Side-chain changes in a minibinder against an EthD domain-containing protein

The target is an EthD domain-containing protein, with the sequence: MRLIAVMVRKLNEGVSYEEFRKAWIPDEVIADDPRTKVISATALEDSRELITVALIEGDHTPESMGEWMEKMAPIEARRYERIKDLVGPPTLNAVYQVQAEDNLSQQITA

The starting design is an 86-residue minibinder, with the sequence: SPANLTPEETEVRDNESRPKMHAVFQEFKAKMEAPGISPEGRRQAVKDFLAKMKKLGKELAKKVPKEGADELVLEHMILILPFFLL

Structure prediction before any mutation:
């Protein structure tokens, strides 16, 4: 399973990315977190527009996914409380199935 | 890619179980988006969602192969991942 989860939000007025990031970092880490990579970026045309892209990887069953979600729920609840007043509601909040990953500086075959 | 289900098993999964699982997701989403939800409320919403999905998955597994039931359950669990993205 390889998914990308995408969230686009605006930082509230007067909130810097650095201020948001301090609140965003989880206060506890769970081993084998399926969110293997998270990229955060602000738009060049509007530094308040924040995109977060997470790569979600691994073979999961309902049981293994449920176990992770139960462990993460309190951690994510605390994180939400820290960030909820720093950002507006998302304008995009979706999960996508990865179909391909290409390097266009190399020859690509079908 | 779906499991090797018969047309009848596919119909049960898609016409009976899928609407029920989608309703459970919509209930979860409404709780998580409710103004003033507490940290405990968010934790409980996850717990309730998982319990209801497990129940619906077990019910579907009585009618279709377990792999086919598990695929549908995972599909709906994936829908709540944005609430863990933050």
């Amino acid at each position: 399973m390889r998914l990308i989860a995408v969230m686009v939000r605006k930082l509230n007025e007067g909130v810097s990315y650095e201020e948001f990031r301090k609140a965003w970092i989880p206060d506890e880490v769970i081993a084998d977190d399926p969110r293997t990579k998270v990229i955060s970026a602000t738009a060049l045309e509007d530094s308040r527009e924040l995109i977060t892209v997470a790569l979600i990887e691994g073979d999961h069953t309902p049981e293994s996914m449920g176990e992770w979600m139960e462990k993460m729920a309190p951690i994510e609840a605390r994180r939400y409380e820290r960030i909820k007043d720093l950002v507006g509601p998302p304008t995009l909040n979706a999960v996508y199935q990865v179909q391909a990953e290409d390097n266009l500086s190399q020859q690509i075959t079908a | 890619s779906p499991a090797n289900l018969t047309p009848e098993e596919t119909e049960v999964r898609d016409n009976e179980s899928r609407p029920k699982m989608h309703a459970v997701f919509q209930e979860f989403k409404a709780k998580m988006e409710a103004p003033g939800i507490s940290p405990e409320g968010r934790r409980q919403a996850v717990k309730d969602f998982l319990a209801k999905m497990k129940k619906l998955g077990k019910e579907l597994a009585k009618k279709v192969p377990k792999e086919g039931a598990d695929e549908l359950v995972l599909e709906h669990m994936i829908l709540i991942l944005p609430f863990f993205l933050l």

The site combines a helical stretch of the target, from Pro62 to Ile83, with strand residues such as Leu3, Ile56 and Val95. The binder's second and third helices lie against this largely nonpolar surface, and its C-terminal tail reaches the target's Trp24 and Arg79. All structures and binding outcomes described here are computed rather than measured. Each mutant is compared with the parent sequence, meaning the best design up to that point.

The first mutant, L50G, removes a leucine in the binder's second helix that rests on the target's Gly66, Met69 and Glu70. The modelled interaction gets weaker, and the leucine stays. Glycine makes no lasting contact, and binder Leu81 also loses touch with target Met69. The likely cost is lost nonpolar packing, perhaps compounded by glycine's tendency to destabilize a helix.

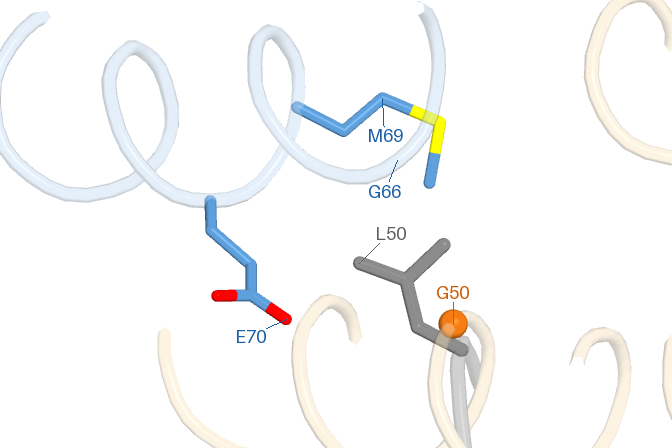
L50G is shown with the old side chain in gray, the new residue in orange, and target Gly66, Met69 and Glu70 in blue. The close-ups each come from a single predicted structure, whose polar contacts are dashed; the text goes by what most predictions agree on, which may be fewer bonds.

In the third helix, I78Y replaces an isoleucine that touches the target's Met1, Leu3 and Val95. Predicted affinity is higher, and this mutant becomes the parent sequence. The tyrosine keeps Met1 and Leu3 but exchanges Val95 for target Met65, while binder Leu86 loses contact with target Ile83. The longer side chain may help by spanning from the target's first strand to its helical stretch.

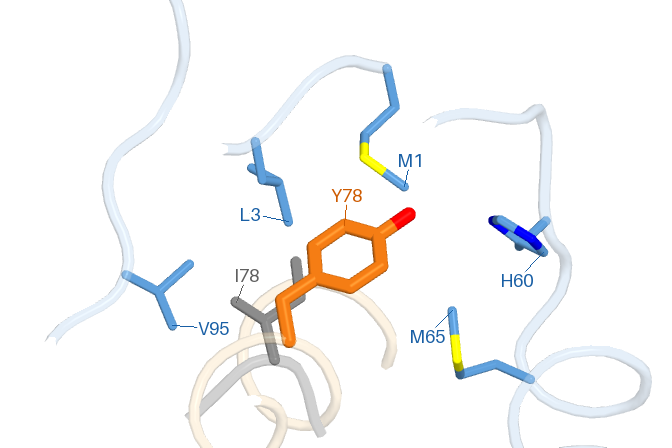
I78Y is shown with target Met1, Leu3, His60, Met65 and Val95.

D70I changes a third-helix aspartate that lies on target Pro62, close to the like charge of target Glu63. Predicted affinity is about the same, so the change is not kept. Isoleucine preserves the Pro62 contact and removes the pairing of negative charges, which suggests that this repulsion costs little.

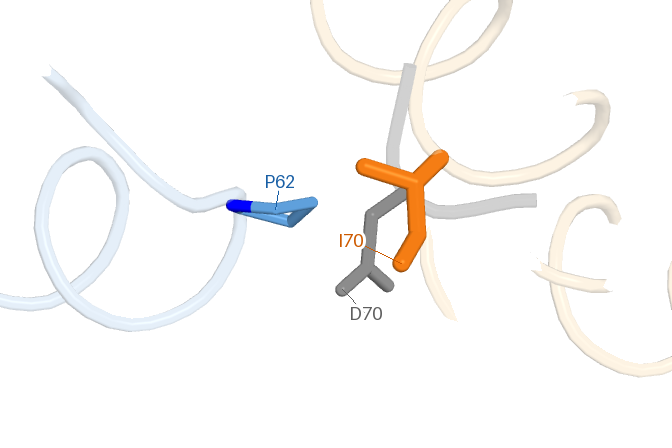
D70I is shown beside target Pro62.

The binder's Arg43, in the second helix, sits against the target's Ala73 and Pro74, and R43V shortens it to valine. The modelled interaction gets stronger, and Val43 joins Tyr78 in the parent sequence. Valine touches the same residues, while in the tail binder Leu85 shifts from target Arg35 to Val6. A compact nonpolar group plausibly suits alanine and proline better than a long, charged one, although the contacts alone do not establish this.

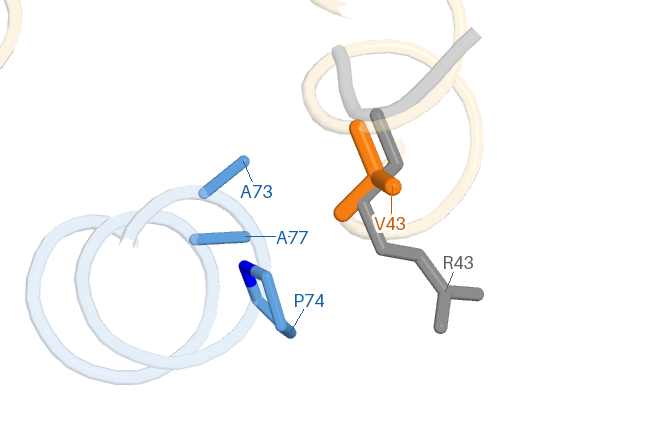
R43V is shown with target Ala73, Pro74 and Ala77.

A61K puts lysine in place of a second-helix alanine that has no persistent contact with the target. The modelled interaction is essentially unchanged, and alanine is retained. Lysine finds no partner either, as expected of a position outside the interface.

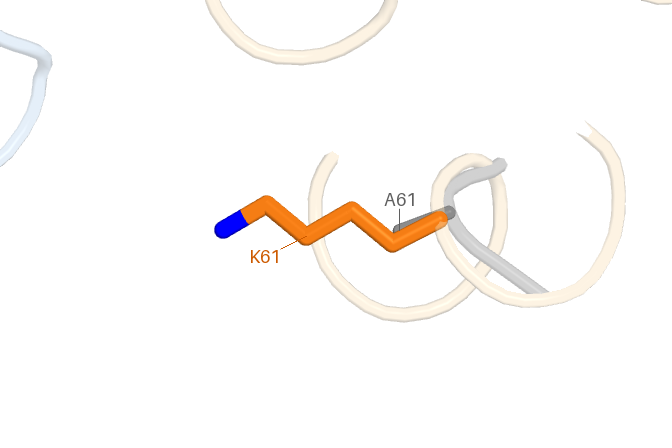
A61K is shown with no target residue near enough to draw.

V46L enlarges a second-helix valine that meets the target's Met69 and Ala73. This mutant has lower predicted affinity and is set aside. Leucine reaches the same residues, but binder Phe84 loses its contacts with target Trp68 and Met69, and binder Leu85 leaves target Val6. The extra bulk appears to disturb the packing of its neighbours.

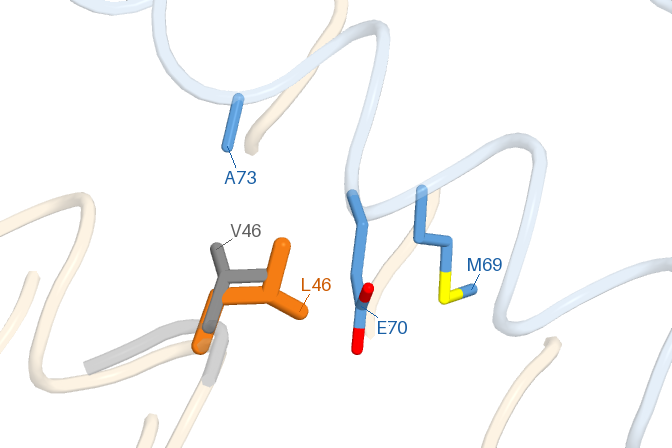
V46L is shown with target Met69, Glu70 and Ala73.

The change I80L swaps a third-helix isoleucine, which leans on target Met69, for its isomer. Predicted affinity hardly moves, and the parent sequence stands. Leucine makes the same contact, so the branching of the side chain seems unimportant here.

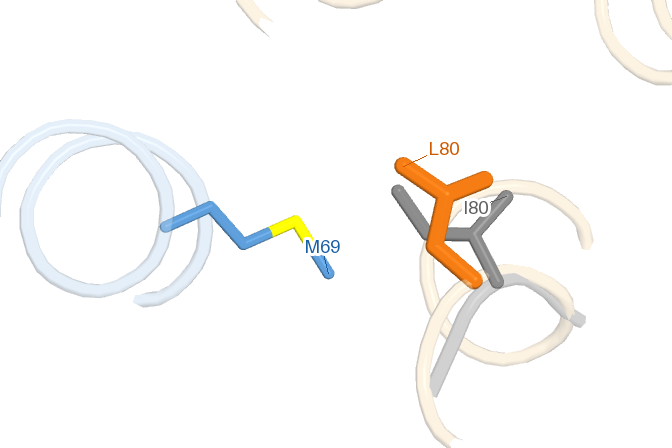
I80L is shown beside target Met69.

L74I makes the reverse swap at a third-helix leucine that covers the target's His60, Thr61 and Pro62. The modelled interaction is of similar strength, and Leu74 remains. Isoleucine holds on to His60 and trades the others for target Met65, apparently an even exchange.

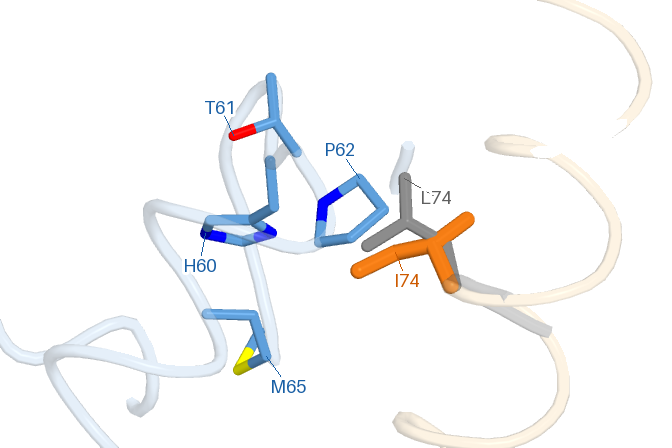
L74I is shown with target His60, Thr61, Pro62 and Met65.

Near the end of the third helix, F83M replaces a phenylalanine that only grazes the target's Glu76 and Asn93. Predicted affinity stays level, and the change is not carried forward. Methionine brushes target Met7 and Asn93, while a backbone hydrogen bond to target Arg35 passes from binder Phe84 to Leu85, and contact with target Trp68 passes from binder Leu81 to Leu85. Position 83 seems peripheral, and the shifts around it may offset one another.

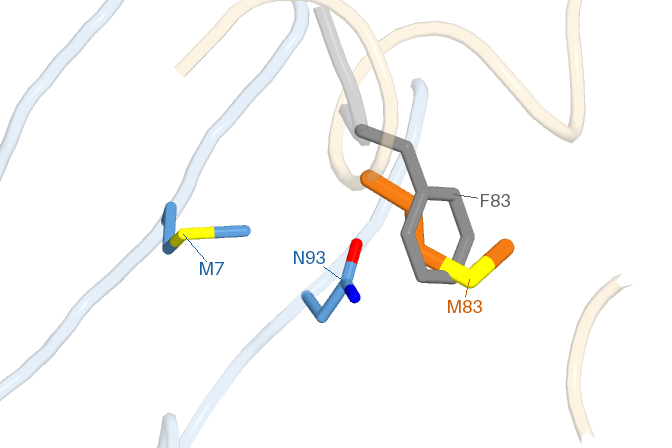
F83M is shown with target Met7 and Asn93.

D70V returns to the binder aspartate that rests on target Pro62. There is no appreciable difference in predicted affinity, and Asp70 is kept. Valine also touches Pro62, and binder Tyr78 picks up target His60. Together with the isoleucine mutant, this suggests that a nonpolar side chain offers no advantage here.

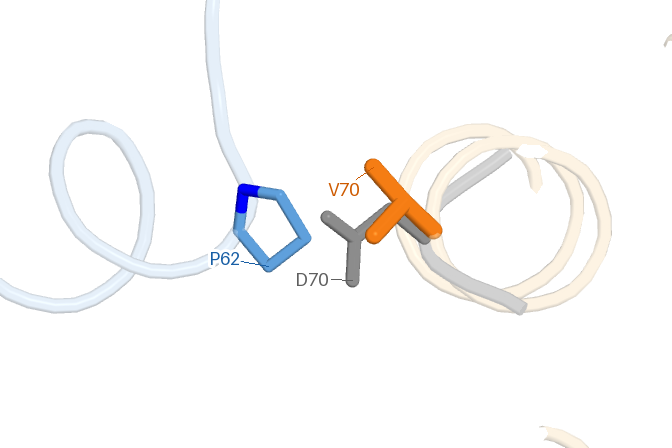
D70V is shown beside target Pro62.

H76F alters a third-helix histidine that does not regularly meet the target. The modelled interaction is much as before, leaving the parent sequence in place. Phenylalanine is no more engaged than histidine. Elsewhere binder Tyr78 gains target His60, and binder Pro82 and Leu85 lose target Ala94 and Val6 respectively, with no evident net effect.

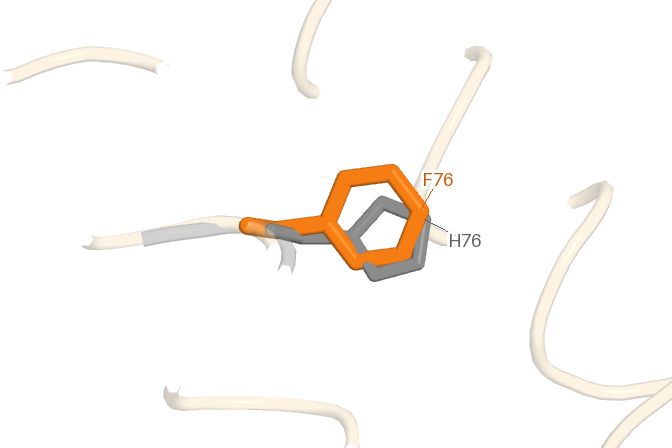
H76F is shown with no target residue close enough to include.

M77Q puts an amide in place of a third-helix methionine that nestles among the target's Pro62, Met65 and Met69. The modelled interaction gets much weaker, and methionine is retained. Glutamine forms a hydrogen bond to the backbone of Pro62 and still touches Pro62 and Met65, but it loses Met69. Contacts along the binder's second helix also rearrange around target Tyr80 and Glu81, and binder Val43 loses target Ala73. The new hydrogen bond probably cannot repay the cost of placing a polar group in this methionine-rich patch.

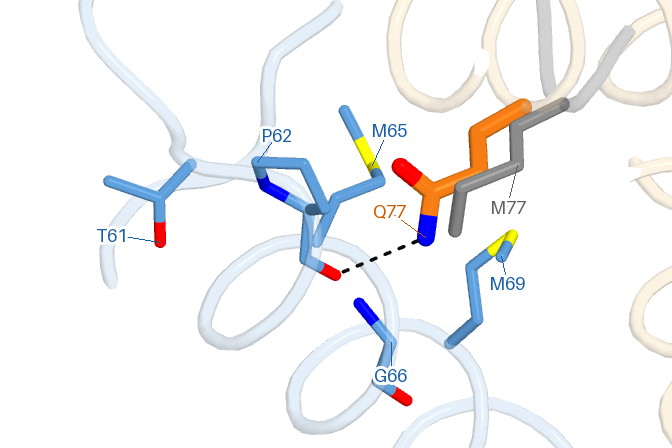
M77Q is shown with target Thr61, Pro62, Met65, Gly66 and Met69.

Y78M exchanges the binder tyrosine that lies across the target's Met1, Leu3 and Met65. Predicted affinity is comparable, and tyrosine stays. Methionine reaches the same residues, including the Met65 that the original isoleucine misses. The advantage over isoleucine therefore seems to come from reach, with no need for a ring or a hydroxyl group.

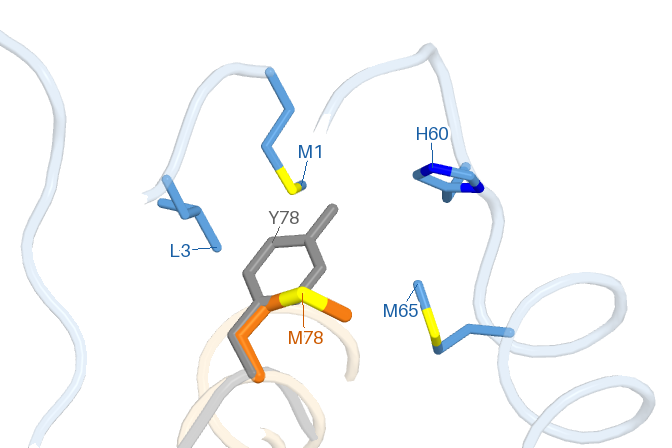
Y78M is shown with target Met1, Leu3, His60 and Met65.

At the binder's C terminus, L86E replaces a leucine that touches target Met7 and Tyr80 and whose backbone forms hydrogen bonds with target Trp24 and Arg79. Predicted affinity is higher, and Glu86 enters the parent sequence. Glutamate keeps these contacts and adds a backbone hydrogen bond to target Arg9. Binder Leu81 regains target Met69, and binder Leu85 moves from target Val6 to Val38 and Val53. A polar side chain may be more at ease than leucine near the two arginines, allowing the tail to settle better.

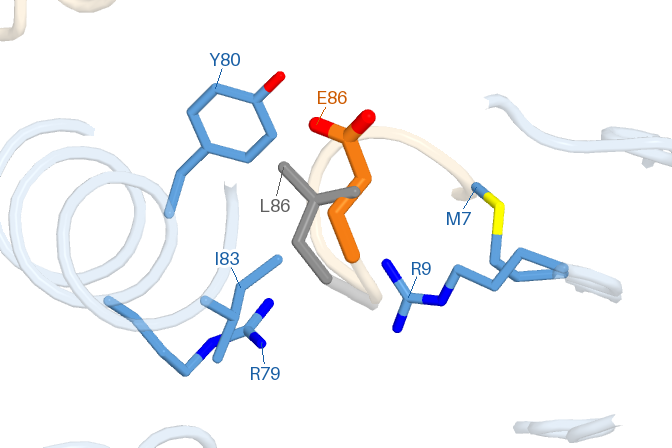
L86E is shown with target Met7, Arg9, Arg79, Tyr80 and Ile83.

E86Q neutralizes the side chain of that glutamate, a residue in contact with the target's Met7, Arg9, Trp24, Arg79 and Tyr80. The modelled interaction holds steady, and glutamate is kept. Glutamine loses the backbone bond to Arg9 and preserves the rest. Neither that bond nor the side-chain charge appears essential, leaving polarity as the likelier reason for the gain over leucine.

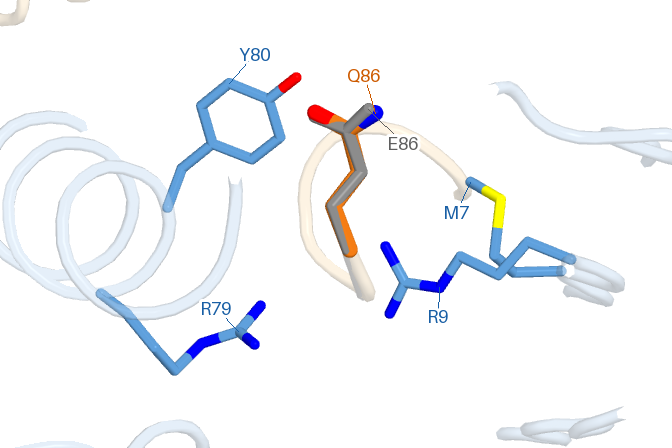
E86Q is shown with target Met7, Arg9, Arg79 and Tyr80.

F84W enlarges a third-helix phenylalanine that sits among the target's Trp68, Met69, Met72 and Glu76, with its backbone hydrogen-bonded to target Arg35. Predicted affinity is little changed, so Phe84 remains. Tryptophan keeps these contacts and adds target Ala73. Nearby binder residues gain target Ala5, Ile56 and Val95, but binder Val46 loses target Met69 and binder Leu85 loses target Val38 and Val53, so gains and losses may cancel.

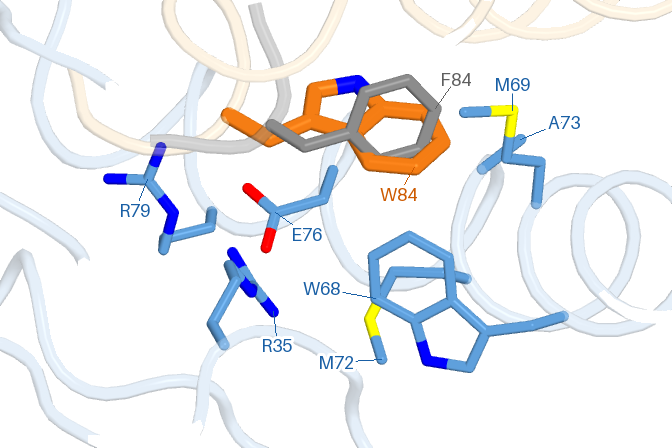
F84W is shown with target Arg35, Trp68, Met69, Met72, Ala73, Glu76 and Arg79.

I80E introduces a charge at the binder isoleucine next to target Met69. The modelled interaction is about as strong as before, and the change is not adopted. Glutamate only skims Met69, and binder Leu81 loses its own contact with that residue. Position 80 probably lies at the rim of the interface, where a carboxylate can remain in water.

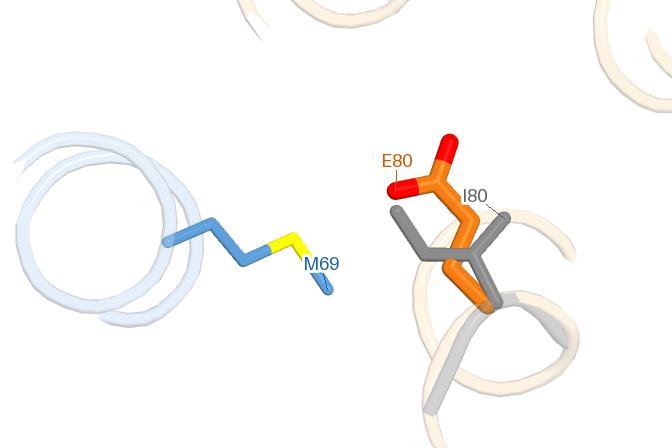
I80E is shown beside target Met69.

P2S changes a proline in the binder's N-terminal loop that makes no sustained contact with the target. Predicted affinity is effectively the same, and proline stays. Serine likewise makes no lasting contact, consistent with this loop playing no part at the site.

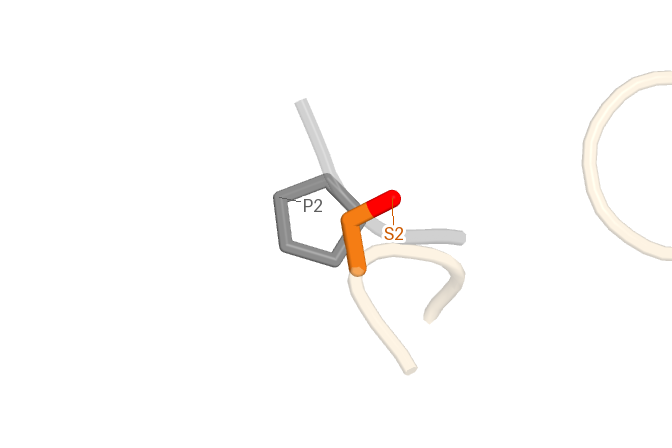
P2S is shown with no target residue within drawing range.

The best design overall carries R43V, I78Y and L86E. Its predicted affinity is much higher than that of the starting design, and its interface is modelled with confidence.

Its sequence is: SPANLTPEETEVRDNESRPKMHAVFQEFKAKMEAPGISPEGRVQAVKDFLAKMKKLGKELAKKVPKEGADELVLEHMYLILPFFLE

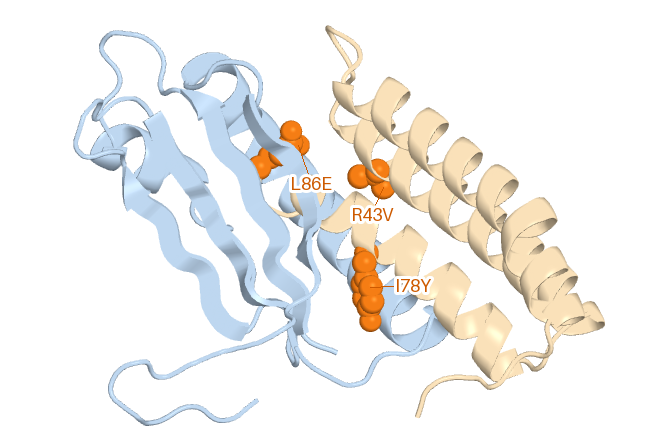
The whole final complex is shown with the target in pale blue, the binder in pale orange, and the side chains changed by R43V, I78Y and L86E as orange spheres.

Against this target, the predictions favor a closely fitted nonpolar core around the target's Pro62, Met65, Met69 and Ala73. On the binder, that means methionine at 77, leucine at 50 and compact valines at 43 and 46, with either phenylalanine or tryptophan at 84. Binder Leu81, Pro82 and Leu85 extend the packing onto the target's strands, although no mutant tests them directly. Position 78 is best served by a side chain long enough to reach from target Met1 and Leu3 to Met65, such as tyrosine or methionine, and position 86 by a polar residue such as glutamate or glutamine.

The changes to avoid, in these predictions, are above all a polar amide at 77, and also loss of the side chain at 50 and extra bulk at 46. Binder positions 70, 74, 80 and 83 tolerate the substitutions tried without any gain in predicted affinity, as do positions 2, 61 and 76 outside the interface.